Designing a minibinder against an antibiotic biosynthesis monooxygenase

The target, an antibiotic biosynthesis monooxygenase from Alphaproteobacteria, presents a mostly helical site where nonpolar residues lie among charges of both signs. A binder must cover the nonpolar surface without stranding a charged group away from water or a partner. All structures and all gains, losses and ties described here are computed, not measured.

Target sequence: MTAHIIETVTFRLEDGVSKQRFLETVAASTEFIKNRPGFIARRLSCGEDGTWVEHIEWATLEAAQSAAAALPKTESVRPFLDCINGPSAVLRHSVLAVSA

Starting binder, 92 residues: SRARRLLEELREMMEAVARLLKKGFSLASAILYQRSQLREIVEEGEISEEEREELREFLRELIRFLREKVPPEPQKEEAIRTYREMLEILEQ

Structure prediction before any mutation:
Amino acid sequence: MTAHIIETVTFRLEDGVSKQRFLETVAASTEFIKNRPGFIARRLSCGEDGTWVEHIEWATLEAAQSAAAALPKTESVRPFLDCINGPSAVLRHSVLAVSA
Amino acid sequence: SRARRLLEELREMMEAVARLLKKGFSLASAILYQRSQLREIVEEGEISEEEREELREFLRELIRFLREKVPPEPQKEEAIRTYREMLEILEQ
Repeated sequence: MTAHIIETVTFRLEDGVSKQRFLETVAASTEFIKNRPGFIARRLSCGEDGTWVEHIEWATLEAAQSAAAALPKTESVRPFLDCINGPSAVLRHSVLAVSA
Repeated sequence: SRARRLLEELREMMEAVARLLKKGFSLASAILYQRSQLREIVEEGEISEEEREELREFLRELIRFLREKVPPEPQKEEAIRTYREMLEILEQ
């Protein structure tokens, strides 16, 4: 049994994209992610400075990476990806040490 | 075969990879997955000489395509570097 993996992505939205518009696109991205093998949980939050944080728990690093490989060709999430400022997006994987 | 499926996946993603790289996204996680799958395929002997050559030929084509289609950006060079690592796996 391997330790769970936490995937964090911090990002900003593209200029001119409202929070409301972005949240409308999130539903399709949620359906994609929650149906991936190894998906456990997703939390998406926004700070006062407009920086968003994606927090996804995966059963394994392979599950997280497999989902990342499938994402580019998934047409239903394209509007979600189009809202994100690509250069601002920082992805990290870490081993879940404590969950409470 | 696993090698044939990986080749098909690389072909299917070619345009999407260029599109996302142009938008500034890093594809490191996605391509590292593909590299790990390739390493397993080769280590387990699940690849014919024909499939090996087809994968090498396509990876060279993919790198050439990205150099032509994507502006110079760090995430482009990151992607190309990983695809070259996949070529090295196929050569050894």

Mutations are always in the binder, and target residues are labelled as such. Each variant is compared with the parent sequence, the best design up to that point.

1. E to K at position 9 and L to E at 32. E9 grazes target K73, while L32 has no lasting contact. Predicted affinity falls sharply. K9 reaches target E62 and Q65 and hydrogen-bonds to target S66, so the new contacts do not explain the loss.

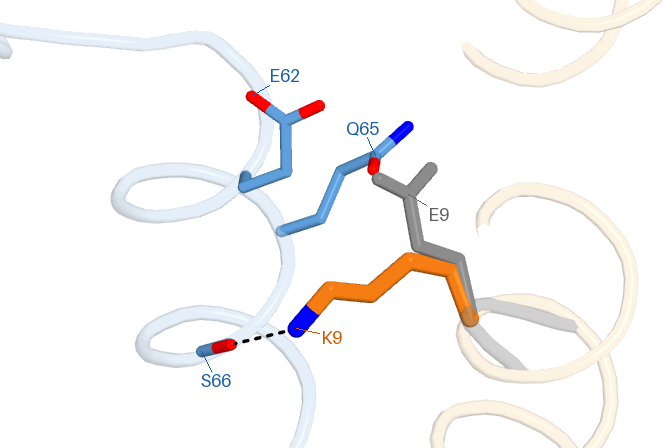
E to K at 9 near target E62, Q65 and S66, with the old side chain gray, the new one orange and target residues blue. Each close-up shows one of several predicted models, with close polar atoms joined by dashes; some don't hold up in repeat predictions, and the text doesn't count them.

2. R to W at position 19 and F to M at 25. R19 lies against the like-charged target R78, and loop residue F25 rests on target I84 and G86. The variant scores far below the parent sequence. Both new side chains reach target L81, but A30 loses target A68 and Y33 loses target A69, suggesting that helix 2 shifts.

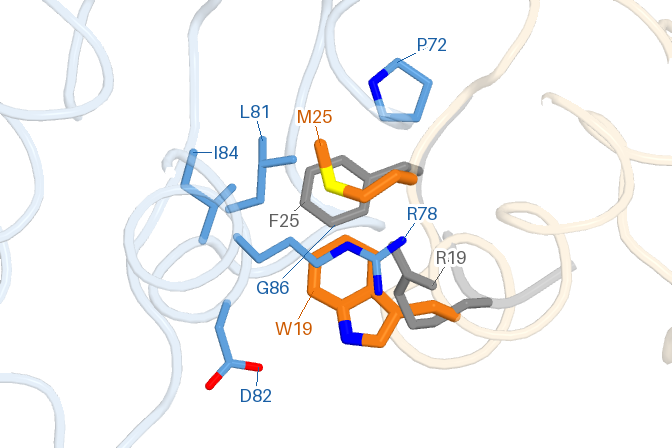
R to W at 19 and F to M at 25, with target R78, L81, D82, I84 and G86.

3. F to Y at position 25 and Y to F at 33. F25 covers target I84 and G86; Y33 spans target E62, Q65, S66 and A69. The exchange is predicted to be harmful. Y25 hydrogen-bonds to the backbone of target L81, but F33 misses target A69 and A30 loses target A68. Looser packing along helix 2 may outweigh the new bond.

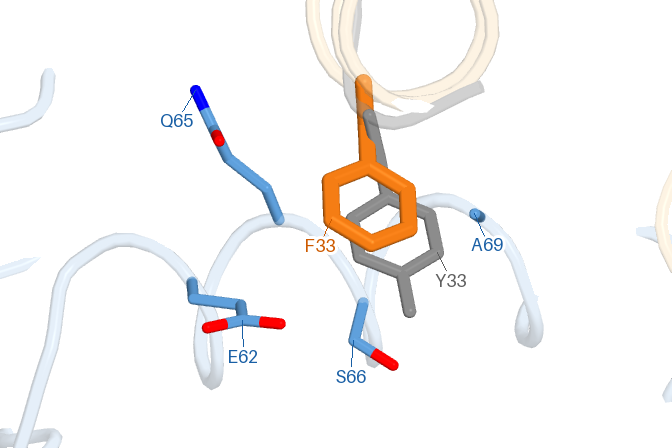
Y to F at 33, with target E62, Q65, S66 and A69.

4. G to A at position 24 and F to P at 25. G24 brushes target G86 and P87, next to the F25 contact with target I84 and G86. Predicted affinity falls steeply, and the binder cannot be placed reliably. Both mutations restrict the backbone and could distort the loop.

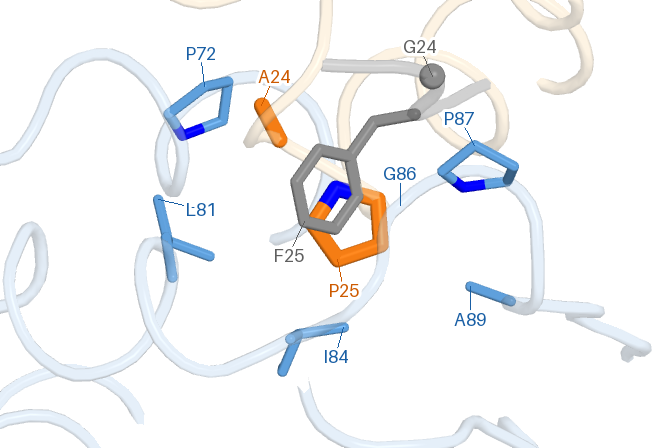
G to A at 24 and F to P at 25, with target I84, G86 and P87.

5. E to D at position 12 and G to L at 24. E12 forms a salt bridge with target K73, and G24 skims target G86 and P87. This is expected to hurt badly, and the binding geometry becomes uncertain. Aspartate may be too short for the bridge, or the loop may need glycine's flexibility.

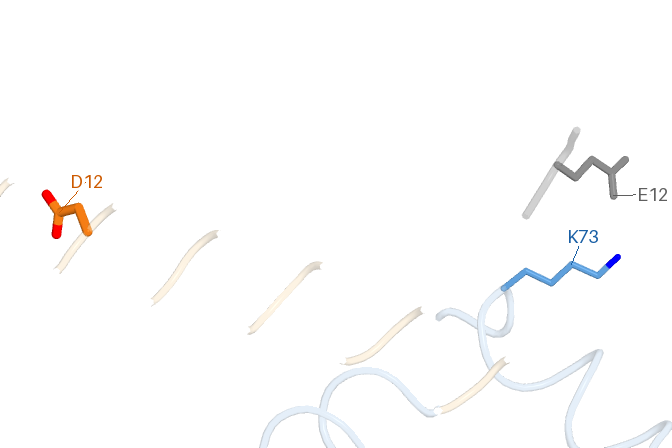
E to D at 12, with target K73.

6. F to W at position 25 and L to Q at 32. F25 lies on target I84 and G86; L32 makes no persistent contact. The pair scores below the parent sequence. W25 adds target L81 and A89, and Y33 hydrogen-bonds to target E62, yet A30 loses target A68. The larger ring may displace helix 2, although Q32 could also be responsible.

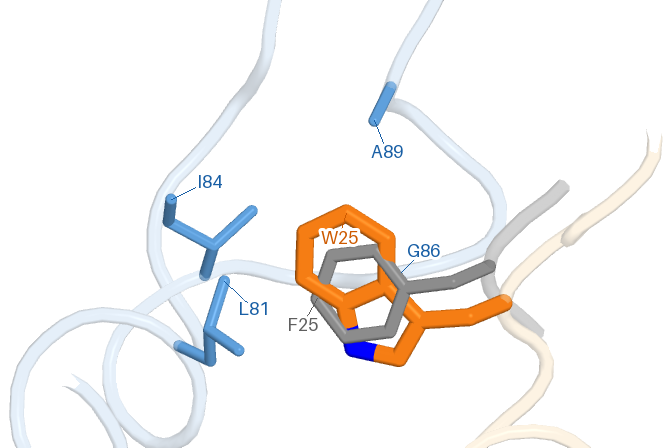
F to W at 25, with target L81, I84, G86 and A89.

7. M to L at position 13 and I to L at 47. M13 touches target P72, while I47 is off the interface. The mutations are predicted to be harmless but bring no gain, so neither is kept. L13 meets target P72 and K73, and binder E40 now sits near the like-charged target E62.

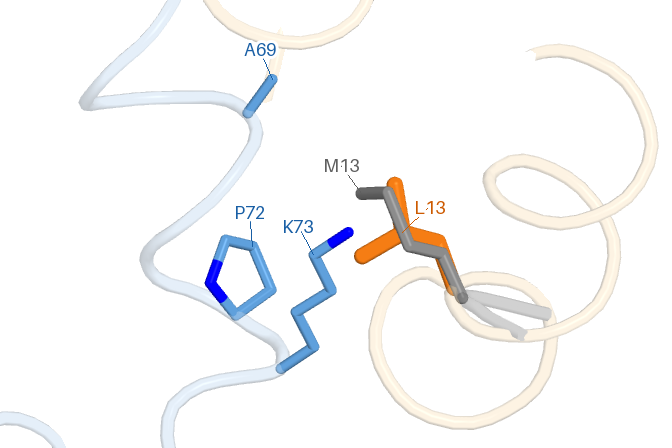
M to L at 13, with target A69, P72 and K73.

8. F to Q at position 25 and S to K at 29. F25 covers target I84 and G86, and S29 lightly contacts target Q65, A68 and H93. Predicted affinity falls a long way, with no dependable model of the complex. Glutamine gives up the nonpolar ring, and lysine may not fit where serine does.

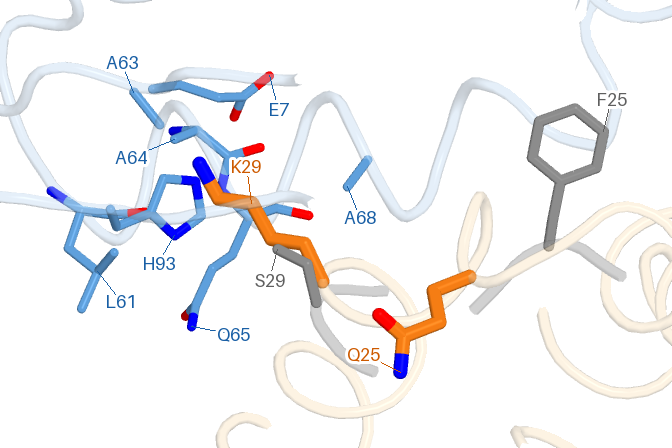
F to Q at 25 and S to K at 29, with target Q65, A68 and H93.

9. S to Y at position 26 and Q to E at 37. S26 has no regular partner, and Q37 just reaches target E62. The variant is predicted to be very harmful, and its placement is unresolved. Tyrosine may crowd the loop, while E37 could repel target E62.

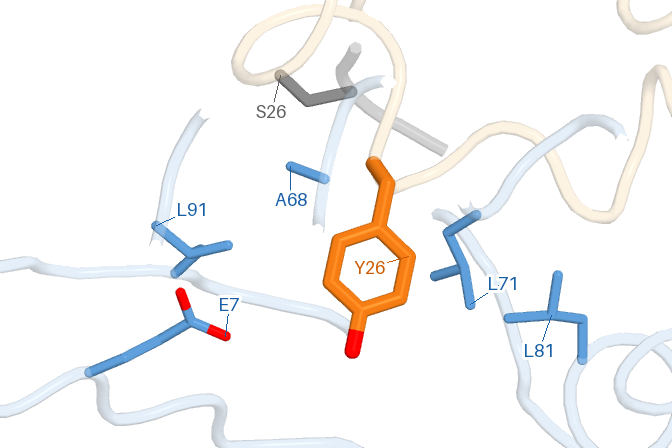
S to Y at 26, with target A68, L71 and L81.

10. A to L at position 16 and F to D at 25. A16 sits against target P72, and F25 against target I84 and G86. The result scores far below the parent sequence and yields no trustworthy arrangement. Burying a carboxylate on a nonpolar patch is a plausible cause, though L16 may contribute.

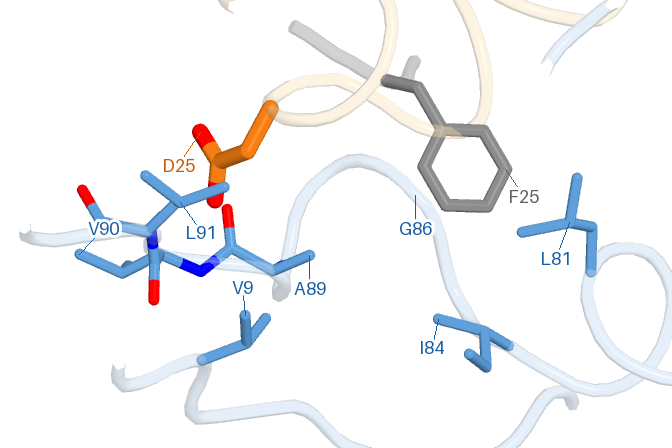
F to D at 25, with target L81, I84 and G86.

11. M to L at position 13 and E to R at 40. M13 touches target P72; E40 holds no stable contact. Predicted affinity rises, and this becomes the parent sequence. L13 meets target P72 and K73, and R40 forms a salt bridge with target E62. Since L13 brought no gain in variant 7, the new charge pair is the likelier cause.

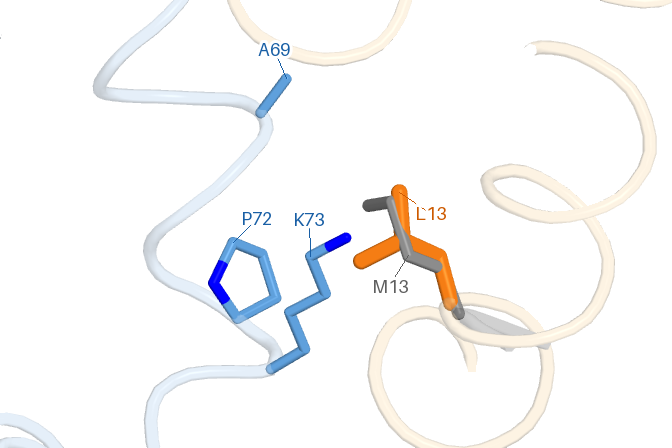
M to L at 13, with target A69, P72 and K73.

12. A to E at position 16 and S to T at 36. A16 contacts target P72, while S36 has no consistent partner. Predicted affinity holds about level, and the parent sequence stays. E16 retains target P72 and pairs with target R78, and R19 pairs with target D82. These salt bridges may only repay the cost of shedding water.

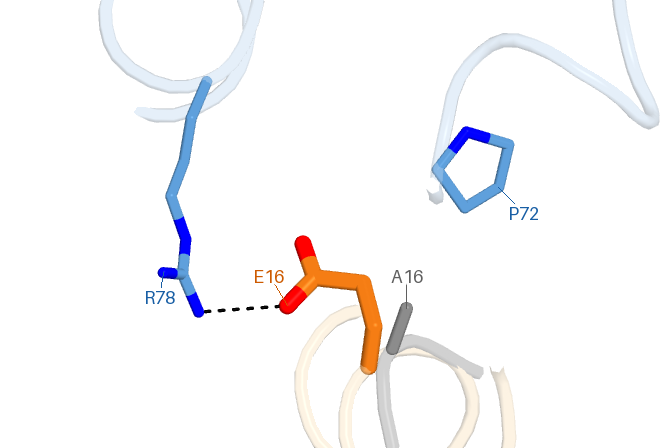
A to E at 16, with target P72 and R78.

13. L to K at position 13 and S to Q at 29. L13 lies across target P72 and K73; S29 grazes target Q65, A68 and H93. The pair is expected to hurt severely and leaves the docking uncertain. K13 could repel target K73, and Q29 may be too large.

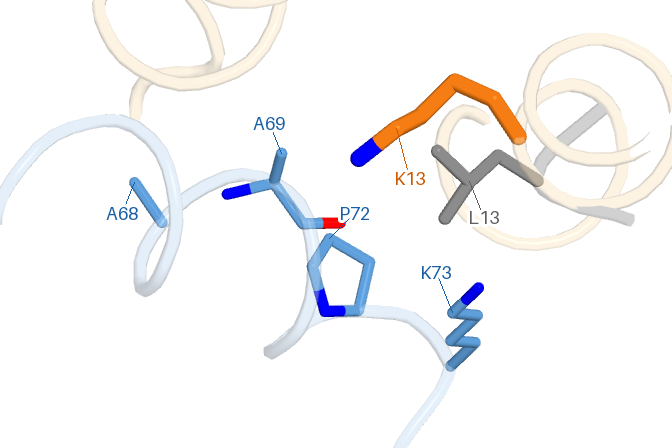
L to K at 13, with target P72 and K73.

14. E to R at position 8 and A to E at 16. E8 is off the interface, and A16 touches target P72. The variant scores about even with the parent sequence and is not kept. The salt bridges of variant 12 return, again suggesting that glutamate is tolerated at 16 without adding much.

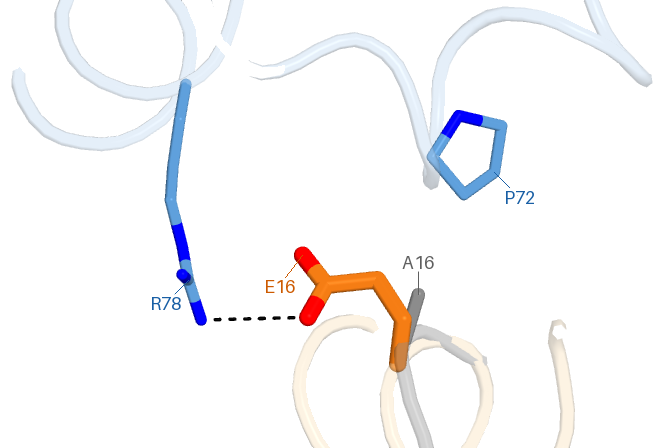
A to E at 16, with target P72 and R78.

15. R to Y at position 19 and Q to W at 37. R19 lies along target R78, and Q37 at the edge of target E62. Predicted affinity falls heavily. Y19 touches target P72, R78 and L81, but W37 finds no partner, A30 loses target A68 and A69, and Y33 loses target E62. As in variant 2, a ring at 19 may pull helix 2 out of place.

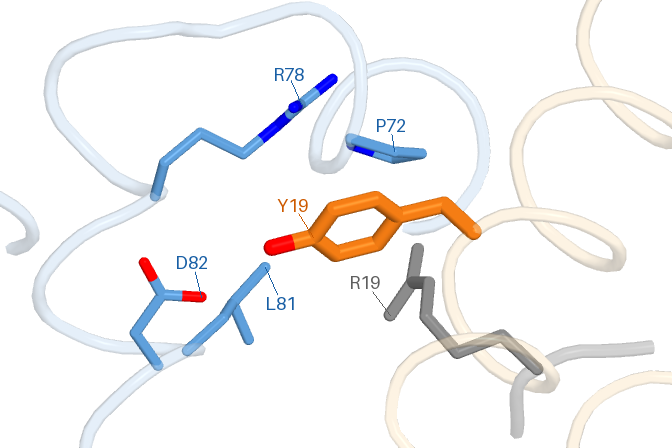
R to Y at 19, with target P72, R78 and L81.

16. Q to Y at position 34 and E to Q at 73. Neither old residue contacts the target persistently. The combination is predicted to be helpful and becomes the parent sequence. Y34 settles on target A69, while Q73 stays off the interface. Covering more nonpolar surface is a reasonable explanation, but neither mutation is tested alone.

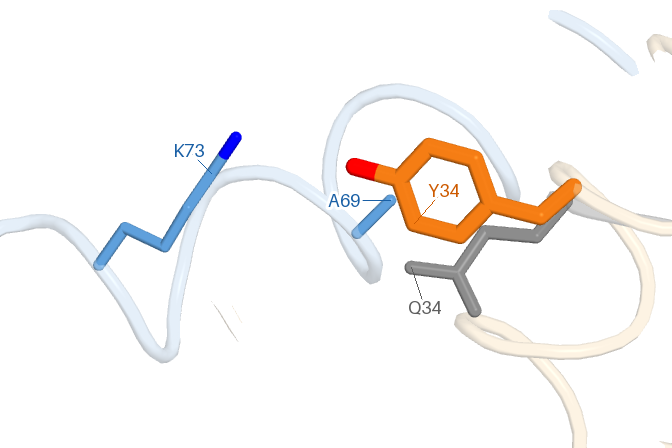
Q to Y at 34, with target A69 and K73.

17. K to E at position 22 and V to A at 70. Neither has a lasting target contact. The variant scores below the parent sequence. K23 gains a backbone hydrogen bond with target G86, but L13 loses target P72 and A30 loses target A68. The effect is presumably indirect, perhaps through the binder's own packing.

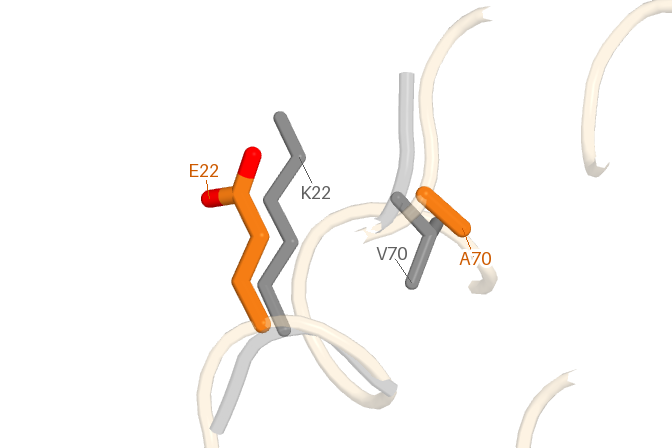
K to E at 22 and V to A at 70, with no target residue near enough to draw.

18. L to Y at position 13 and A to V at 30. L13 contacts target P72 and K73, and A30 target A68 and A69. The mutations are predicted to be strongly harmful. Both keep their partners, but Y33 and Q37 lose target E62, and K23 trades target D82 for target E14. The extra bulk may wedge the surfaces apart.

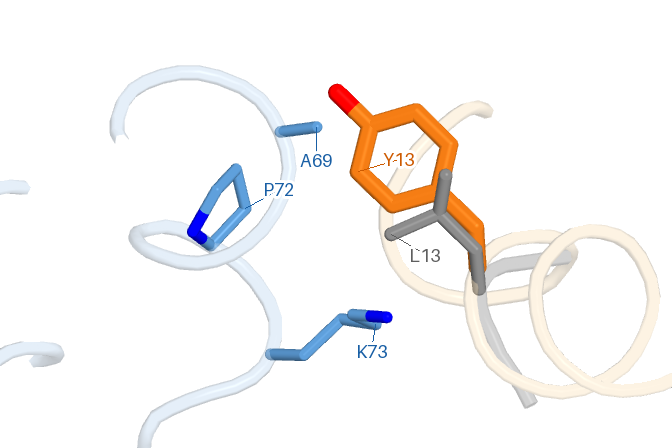
L to Y at 13, with target A69, P72 and K73.

19. A to E at position 16 and S to F at 26. A16 rests on target P72; S26 has no regular partner. Predicted affinity falls sharply. E16 pairs with target R78 and F26 reaches target L71 and L81, but L13 loses target K73, L20 loses target P72 and K23 loses target D82. E16 is tolerated in variants 12 and 14, so the ring at 26 is the likelier cause.

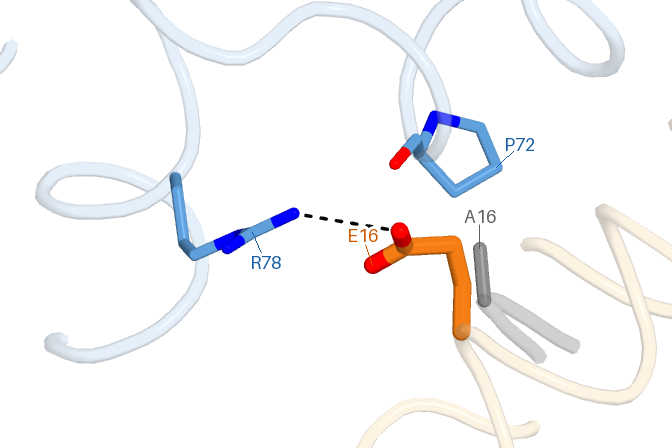
A to E at 16, with target P72 and R78.

The best design is variant 16, which scores above the start and has a confidently predicted interface. It carries M to L at 13, Q to Y at 34, E to R at 40 and E to Q at 73.

Final binder: SRARRLLEELRELMEAVARLLKKGFSLASAILYYRSQLRRIVEEGEISEEEREELREFLRELIRFLREKVPPQPQKEEAIRTYREMLEILEQ

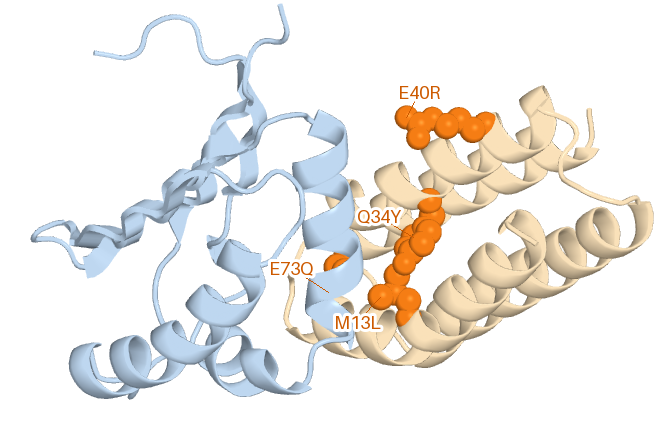
The final complex, with the target pale blue, the binder pale orange and side chains that differ from the start as orange spheres.

The predictions favor a close nonpolar fit bordered by complementary polar groups. On helix 1, L13, A16 and L20 surround target P72, with leucine or methionine suitable at 13. R19 lies along target R78, and K23 pairs with target D82. In the loop, phenylalanine at 25 covers target I84 and G86, and every variant replacing it scores lower. On helix 2, small A30 meets target A68 and A69, Y33 spans target E62, Q65, S66 and A69, and Y34 adds cover over target A69. Target E62 is best served by a hydrogen-bonding Q37 and a positive R40.

The predictions disfavor rings at 13, 19 and 26, larger residues at 24, 29 and 30, lysine at 13 and an acid at 25 or 37, although all were tested alongside a second mutation. Extra contacts tend not to pay when A30 or Y33 loses its hold on the target.